Side-chain preferences of a minibinder against SarZ

A proline set within a helix, between a phenylalanine and a tyrosine, marks the binding site examined here on the HTH-type transcriptional regulator SarZ from Holdemania. The binder is a 66-residue, three-helix protein, and each variant is built on the best design so far, called the parent. Nothing has been tested at the bench, so all structures and effects on binding are a model's predictions.

Target sequence: MKRIRRCLMQVSFSYLICQLRKDYTAFLQSRLDAFELTVGLFPYLIYLEHAGACTPSAMAKQLRQDNGHITRCLDKLEKLDCLKRCRSEQDGRAFVVSLTEKGRQICQEITAANRQWEQRALENLSEDQKNQLNQLLIQVVQDLRPAR

Starting binder: QPRKLTEEEAELAIQAILAMSPDEFADAFGDDDDDEDLSPEERREKRRRNRANLLQGWIDIFEAQQ

This is the structural model for those sequences.
């Protein structure tokens, strides 16, 4: 047991980061594949869960994206039956978008799957070890950011 | 009307953006190749900017809930 831990500690930190990133990215994409979604569309899907009914222009402004890009994103999600367009009751000339039940279900299932991945990835660590790992990684991340 | 996201939901949106390079993210979106006149260097820079903008938009949402 100790000999196995020492062998793993001899690999570089950058190797570990790349391996973890690869495993996590593959996990996330594999769960989204079941819904015909890509990782690139998921941040837009979960934005709609946050915003509720919103106009495409408000979404573009909040996410710092141009209107054309947001329109194409919403078209892709609508084709997947993840959102619907409705007329605004406050402004009859405006249309809003909101999640369908399928869109909400996807957000819930991906969030739950992510929780399961984190639990499994850390399952052999004690709570003290999880906390220490988190604090050490926070320190490393903060030290890599440019000084202000 | 906006509802407060759980911490987990907000982090997941940010994690989905960070899990990929700008090129991987753009390919997963399937859209930015409409700009036929861009050099490879210009396309790479546009992709970096678009991803950085999306990330900052999500960071703004997350921080507003704190």
């Amino acid at each position: 047991m100790k000999r196995i831990r020492r062998c793993l500690m001899q690999v570089s930190f950058s190797y570990l980061i790349c391996q973890l990133r690869k495993d996590y990215t593959a996990f996330l994409q594999s769960r989204l594949d079941a819904f015909e979604l890509t990782v690139g569309l998921f941040p837009y899907l979960i934005y709609l869960e946050h915003a509720g009914a919103c106009t495409p222009s408000a979404m573009a402004k909040q996410l710092r994206q141009d209107n054309g890009h947001i329109t194409r994103c919403l078209d892709k999600l609508e084709k997947l039956d993840c959102l619907k367009r409705c007329r605004s009751e406050q402004d009859g000339r405006a249309f809003v978008v909101s999640l369908t039940e399928k869109g909400r279900q996807i957000c819930q299932e991906i969030t739950a799957a992510n929780r399961q991945w984190e639990q499994r990835a850390l399952e052999n660590l004690s709570e003290d070890q999880k906390n220490q790992l988190n604090q050490l990684l926070i320190q490393v991340v903060q030290d890599l950011r440019p000084a202000r | 009307q906006p509802r407060k996201l759980t911490e987990e939901e907000a982090e997941l949106a940010i994690q989905a953006i960070l899990a990929m390079s700008p090129d991987e993210f753009a390919d997963a979106f399937g859209d930015d190749d409409d700009d036929e006149d861009l050099s490879p260097e210009e396309r790479r820079e546009k992709r970096r900017r678009n991803r950085a903008n999306l990330l900052q938009g999500w960071i703004d949402i997350f921080e507003a809930q704190q």

The first variant combines A19N and F29Q and gives a predicted gain. In binder helix 2, F29 lies against target L41, Y44, H69 and C73. Glutamine stays against Y44 while hydrogen bonding to it, to H69 and to the backbone of G40, which suggests that this patch rewards a polar partner. Binder N19 only grazes the target, but the mutations are not tested separately, and both are carried forward.

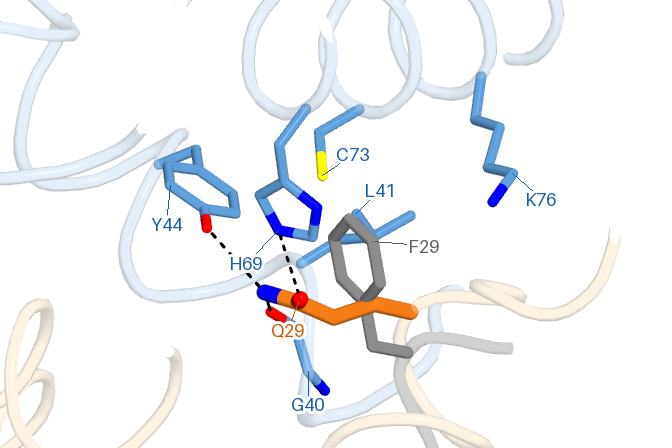
F29Q near target G40, Y44, H69 and K76, with the old side chain in gray, the new one in orange and target residues in blue. Only one of the repeated predictions is pictured each time, with dashes for its possible hydrogen bonds; the discussion ignores those that don't recur across predictions.

D31H, D34V and G57Q together are strongly disfavored by the calculation. Both binder loop aspartates form salt bridges with target R72, whereas neither replacement holds a steady contact. Binder Q57 adds a hydrogen bond to the backbone of target Q62, but the lost charge pairing probably outweighs it.

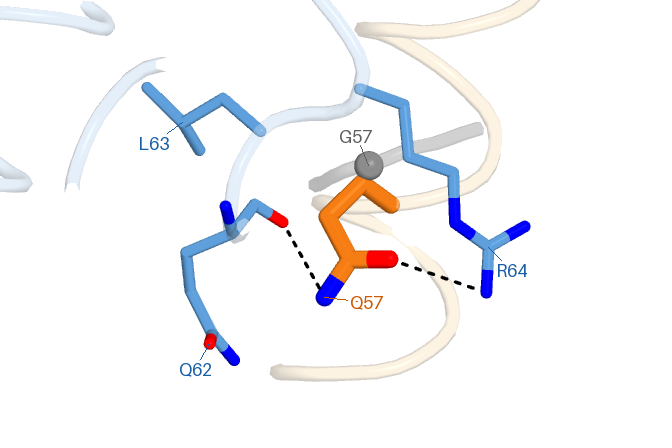
G57Q beside target Q62, L63 and R64.

Pairing R3H with E8W brings a predicted loss. Histidine preserves the backbone hydrogen bonds with target H50 but gives up the salt bridge to E49, and tryptophan leaves target T111 and R115 to rest on E118. Each mutation removes a charge pair, so either could be responsible.

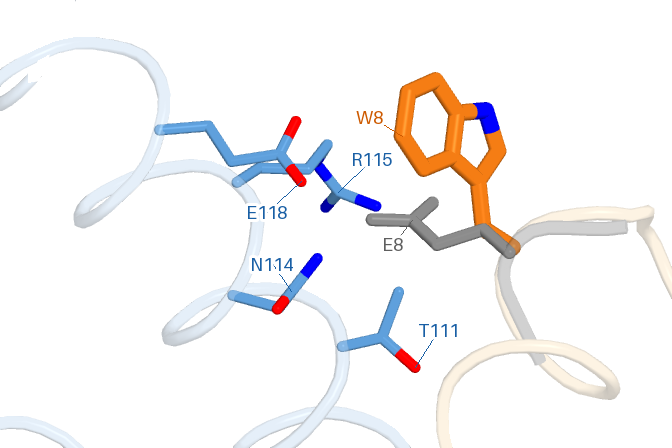
E8W with target T111, R115 and E118.

For L12M with A16K, the predicted loss is large. Binder M12 extends the leucine's contacts to target F42 and I110, while K16 trades the alanine's contact with target P43 for V39 and F42. Placing a charge among these nonpolar side chains is the likelier cost, since they cannot replace the water that lysine sheds.

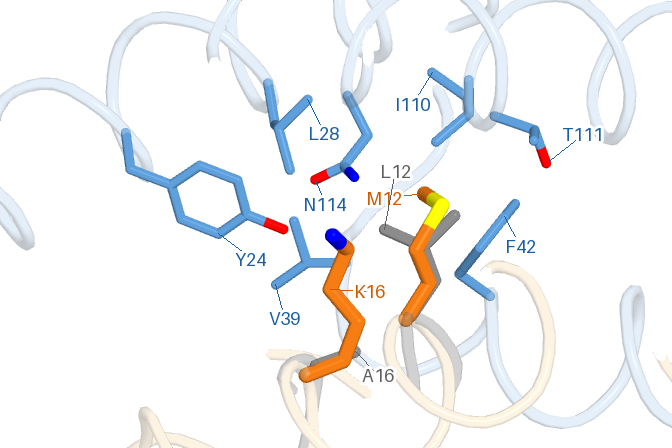
L12M and A16K among target V39, F42, I110 and N114.

The calculation disfavors the combination of L5Y, A28R and D34E. Tyrosine reaches beyond target H50 to I46 and Y47, and arginine adds a hydrogen bond to target Q29. However, binder E34 does not keep the salt bridge to target R72, and binder R3 loses its backbone pairing with target H50. These losses may matter more than the added contacts.

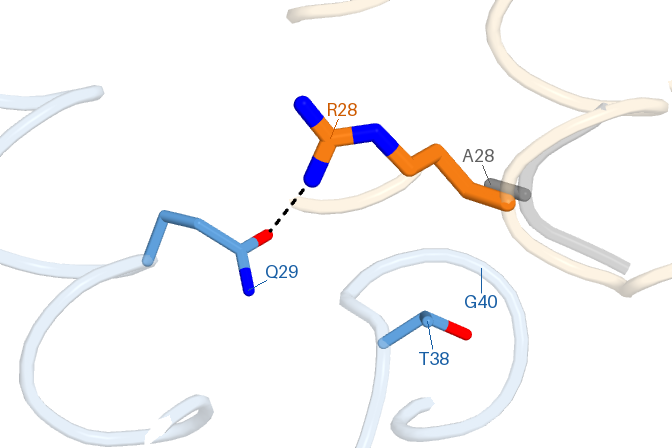
A28R near target Q29, T38 and G40.

E8D alone leaves the prediction essentially unchanged, and the parent is retained. The shorter acid no longer lies against target T111 but still forms the salt bridge with R115, suggesting that charge matters more than length here.

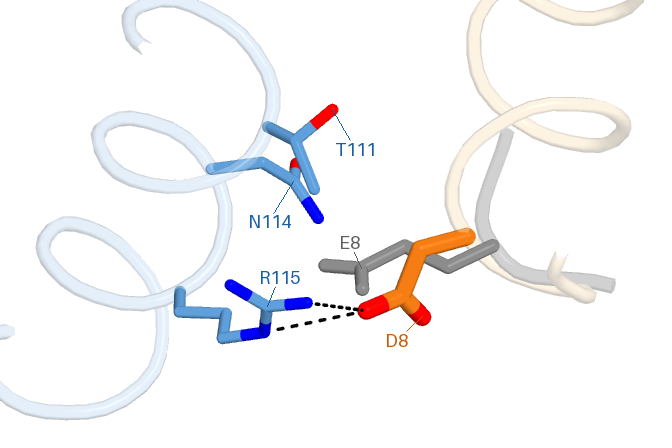
E8D with target T111, N114 and R115.

The single mutation W58F is favored by the calculation and enters the parent. From binder helix 3, phenylalanine touches the same target residues as tryptophan: P43, I46, Y47 and L63. The smaller ring may fit this hydrophobic pocket more comfortably, although the contacts themselves do not explain the gain.

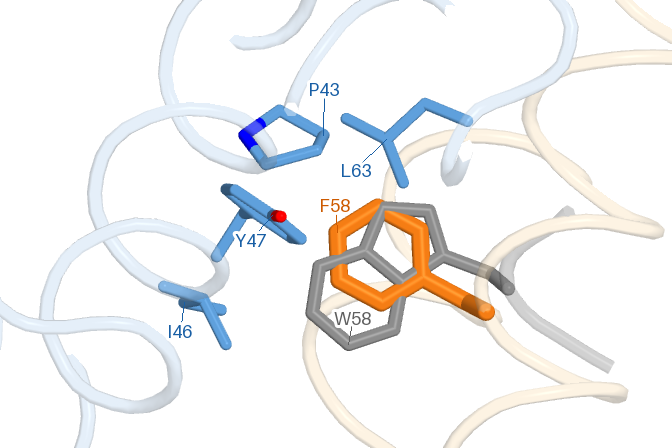
W58F among target P43, I46, Y47 and L63.

M20E, in the loop after binder helix 1, produces a predicted loss. Methionine rests on target V39, whereas glutamate shifts to G40, and binder F25 loses its own contact with that glycine. A carboxylate is presumably a poor substitute for a nonpolar chain beside valine.

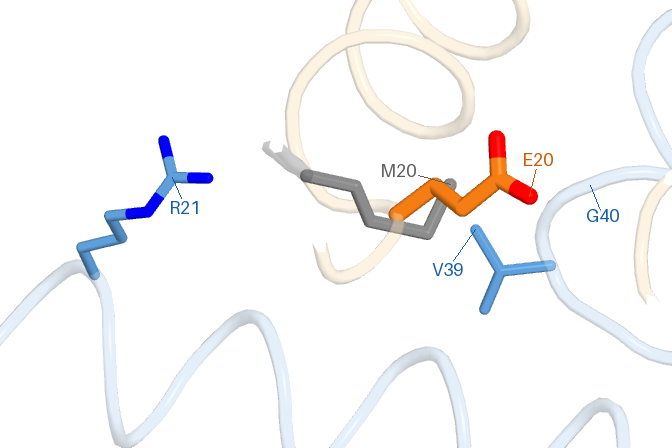
M20E near target R21, V39 and G40.

Introducing A16M, N19L and D35E yields a predicted gain. Where binder A16 only brushes the target, methionine reaches into the hydrophobic patch formed by target L28, L32, V39, F42 and P43. Binder L19 keeps a backbone hydrogen bond to target R21 and adds packing against Y24 and T25, while binder position 35 has no stable contact before or after. Fuller nonpolar packing along helix 1 is the probable reason, and all three mutations pass into the parent.

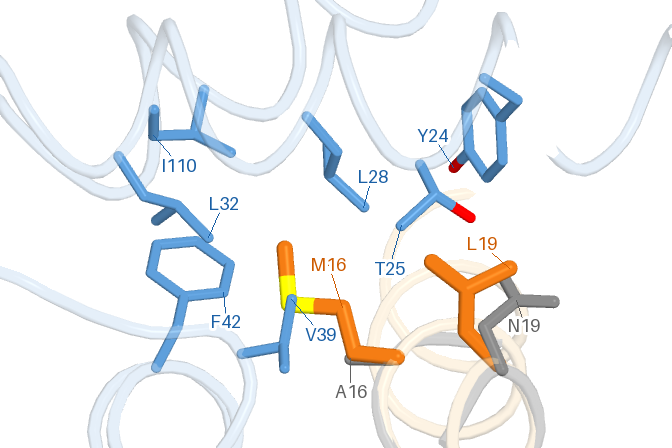
A16M and N19L with target Y24, T25, L28, L32, V39 and F42.

On this new parent, M20E is strongly disfavored. Methionine here touches target Q29 and V39, and glutamate abandons both for a glancing contact with R21. The binder's own Q29 also loses hydrogen bonds to target G40 and K76, so the disturbance appears to spread into helix 2.

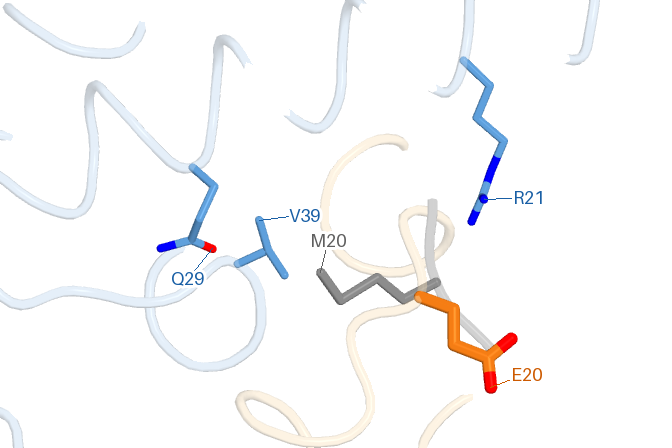
M20E near target R21, Q29 and V39.

Combining M20E with F25L and N53F gives a large predicted loss. Glutamate does reach target V39 this time, but binder L25 loses contact with target G40, and binder F53, though still against target R64, lacks the asparagine's hydrogen bond to its backbone. Helix 2 also sheds hydrogen bonds to target T38, G40 and Y44. Since M20E alone is already costly, the share of the other mutations is unclear.

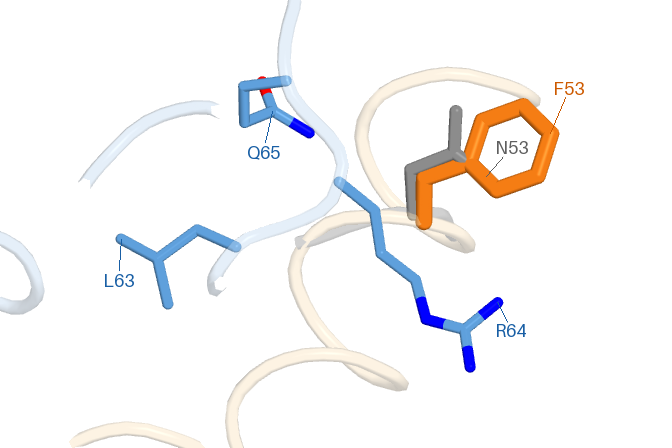
N53F beside target L63, R64 and Q65.

The variant carrying L18E, S21T and D31M is computed to be about level with the parent and is not adopted. Binder positions 18 and 21 make little or no contact in either form. Binder M31 exchanges a backbone hydrogen bond to target K76 for packing on H69, and binder G30 takes over the bond to K76. The loop seems able to compensate by rearranging.

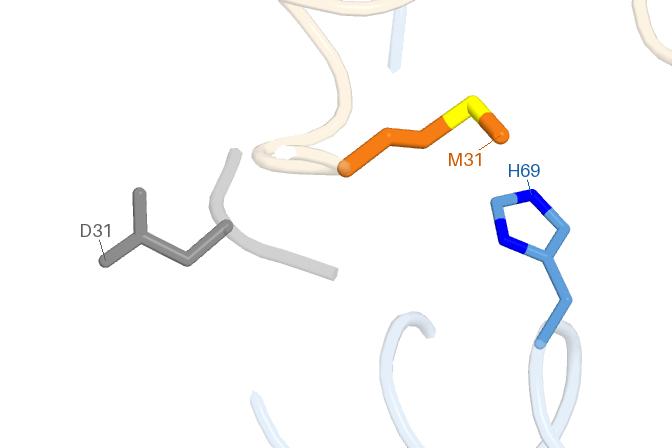
D31M beside target H69, with the old binder superimposed on the new pose.

L12V with N50R gives neither a clear predicted gain nor a loss, so the parent stands. Valine keeps target F42 and N114 but no longer reaches I110 or T111, while arginine adds a salt bridge to target D66 and a hydrogen bond to H69. The effects may cancel, or both may be small.

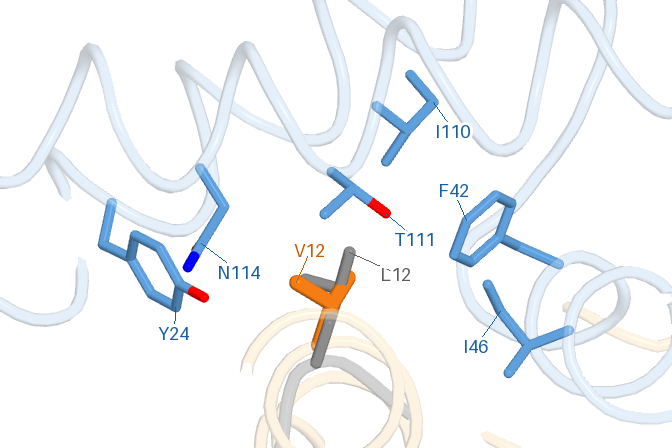
L12V among target F42, I110, T111 and N114.

Taken together, E9S, M20L and L54K are heavily disfavored by the calculation. Serine removes a like charge near target E49, yet binder R3 loses its salt bridge to that residue. Binder L20 keeps target V39 but not Q29. Binder K54 gives up the leucine's contact with target L63 and bonds to the backbone of G40, which binder Q29 no longer does. Lysine may be intruding on that network, though its effect is not isolated.

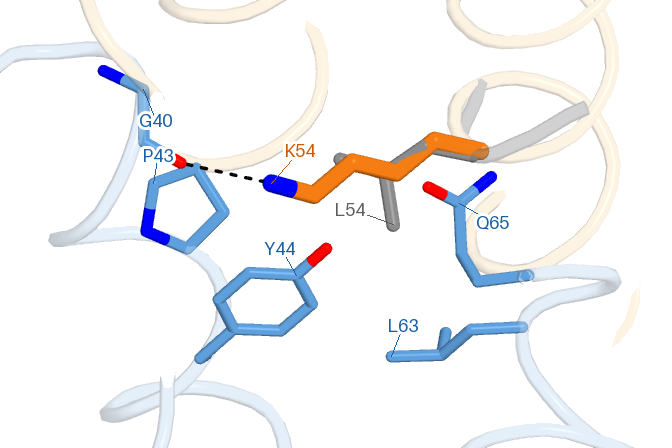
L54K with target G40, Y44, L63 and Q65.

R3S and Q15R result in a predicted loss. Serine retains the backbone pairing with target H50 but loses the salt bridge and hydrogen bond to E49. Binder R15 swaps a hydrogen bond to target Y24 for a salt bridge with E118, which apparently does not compensate.

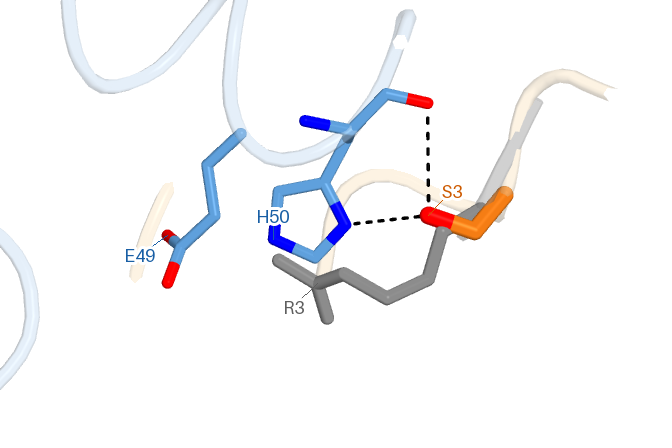
R3S beside target E49 and H50.

When M20E is paired with R48G, the calculation disfavors the variant. Glutamate again forfeits the methionine's packing on target Q29 and V39. Binder position 48 has no steady contact as either residue, so the contacts do not readily explain why the loss is milder than for M20E alone on this parent.

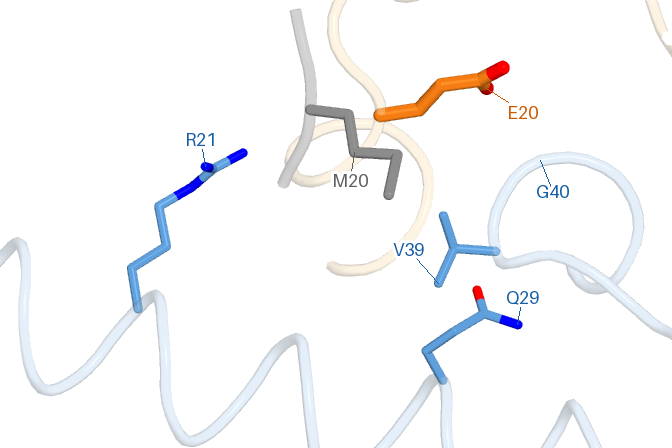
M20E with target R21, Q29, V39 and G40.

The best design therefore carries A16M, A19L (by way of asparagine), F29Q, D35E and W58F. It represents a large predicted gain over the start, and its interface is modelled with confidence.

Final binder: QPRKLTEEEAELAIQMILLMSPDEFADAQGDDDDEEDLSPEERREKRRRNRANLLQGFIDIFEAQQ

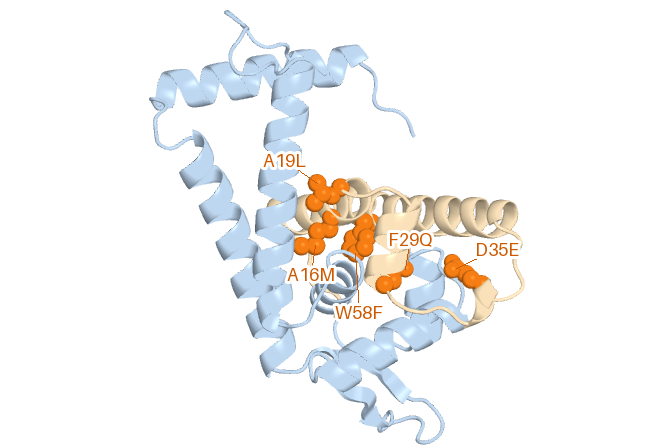
The final complex, with the target in pale blue, the binder in pale orange and side chains that differ from the start as orange spheres.

The predictions favor a binder that covers the surface around target P43 with nonpolar side chains. In the best design, binder M16, L19 and M20 lie on the region of target Y24, V39 and F42, while binder L54 and F58 cover target Y44, Y47 and L63. Single mutations support phenylalanine over tryptophan at 58 and methionine over glutamate at 20; the other nonpolar preferences are inferred from combined changes.

Around this core, the predictions favor matched polar partners: glutamine at binder position 29 for target G40, Y44 and H69, arginine at 3 for target E49, either acid at 8 for target R115, and aspartate at 34 for target R72. They argue against glutamate at binder position 20 and, less directly, against lysine at 16 or 54 and against trading the peripheral salt bridges for extra bulk.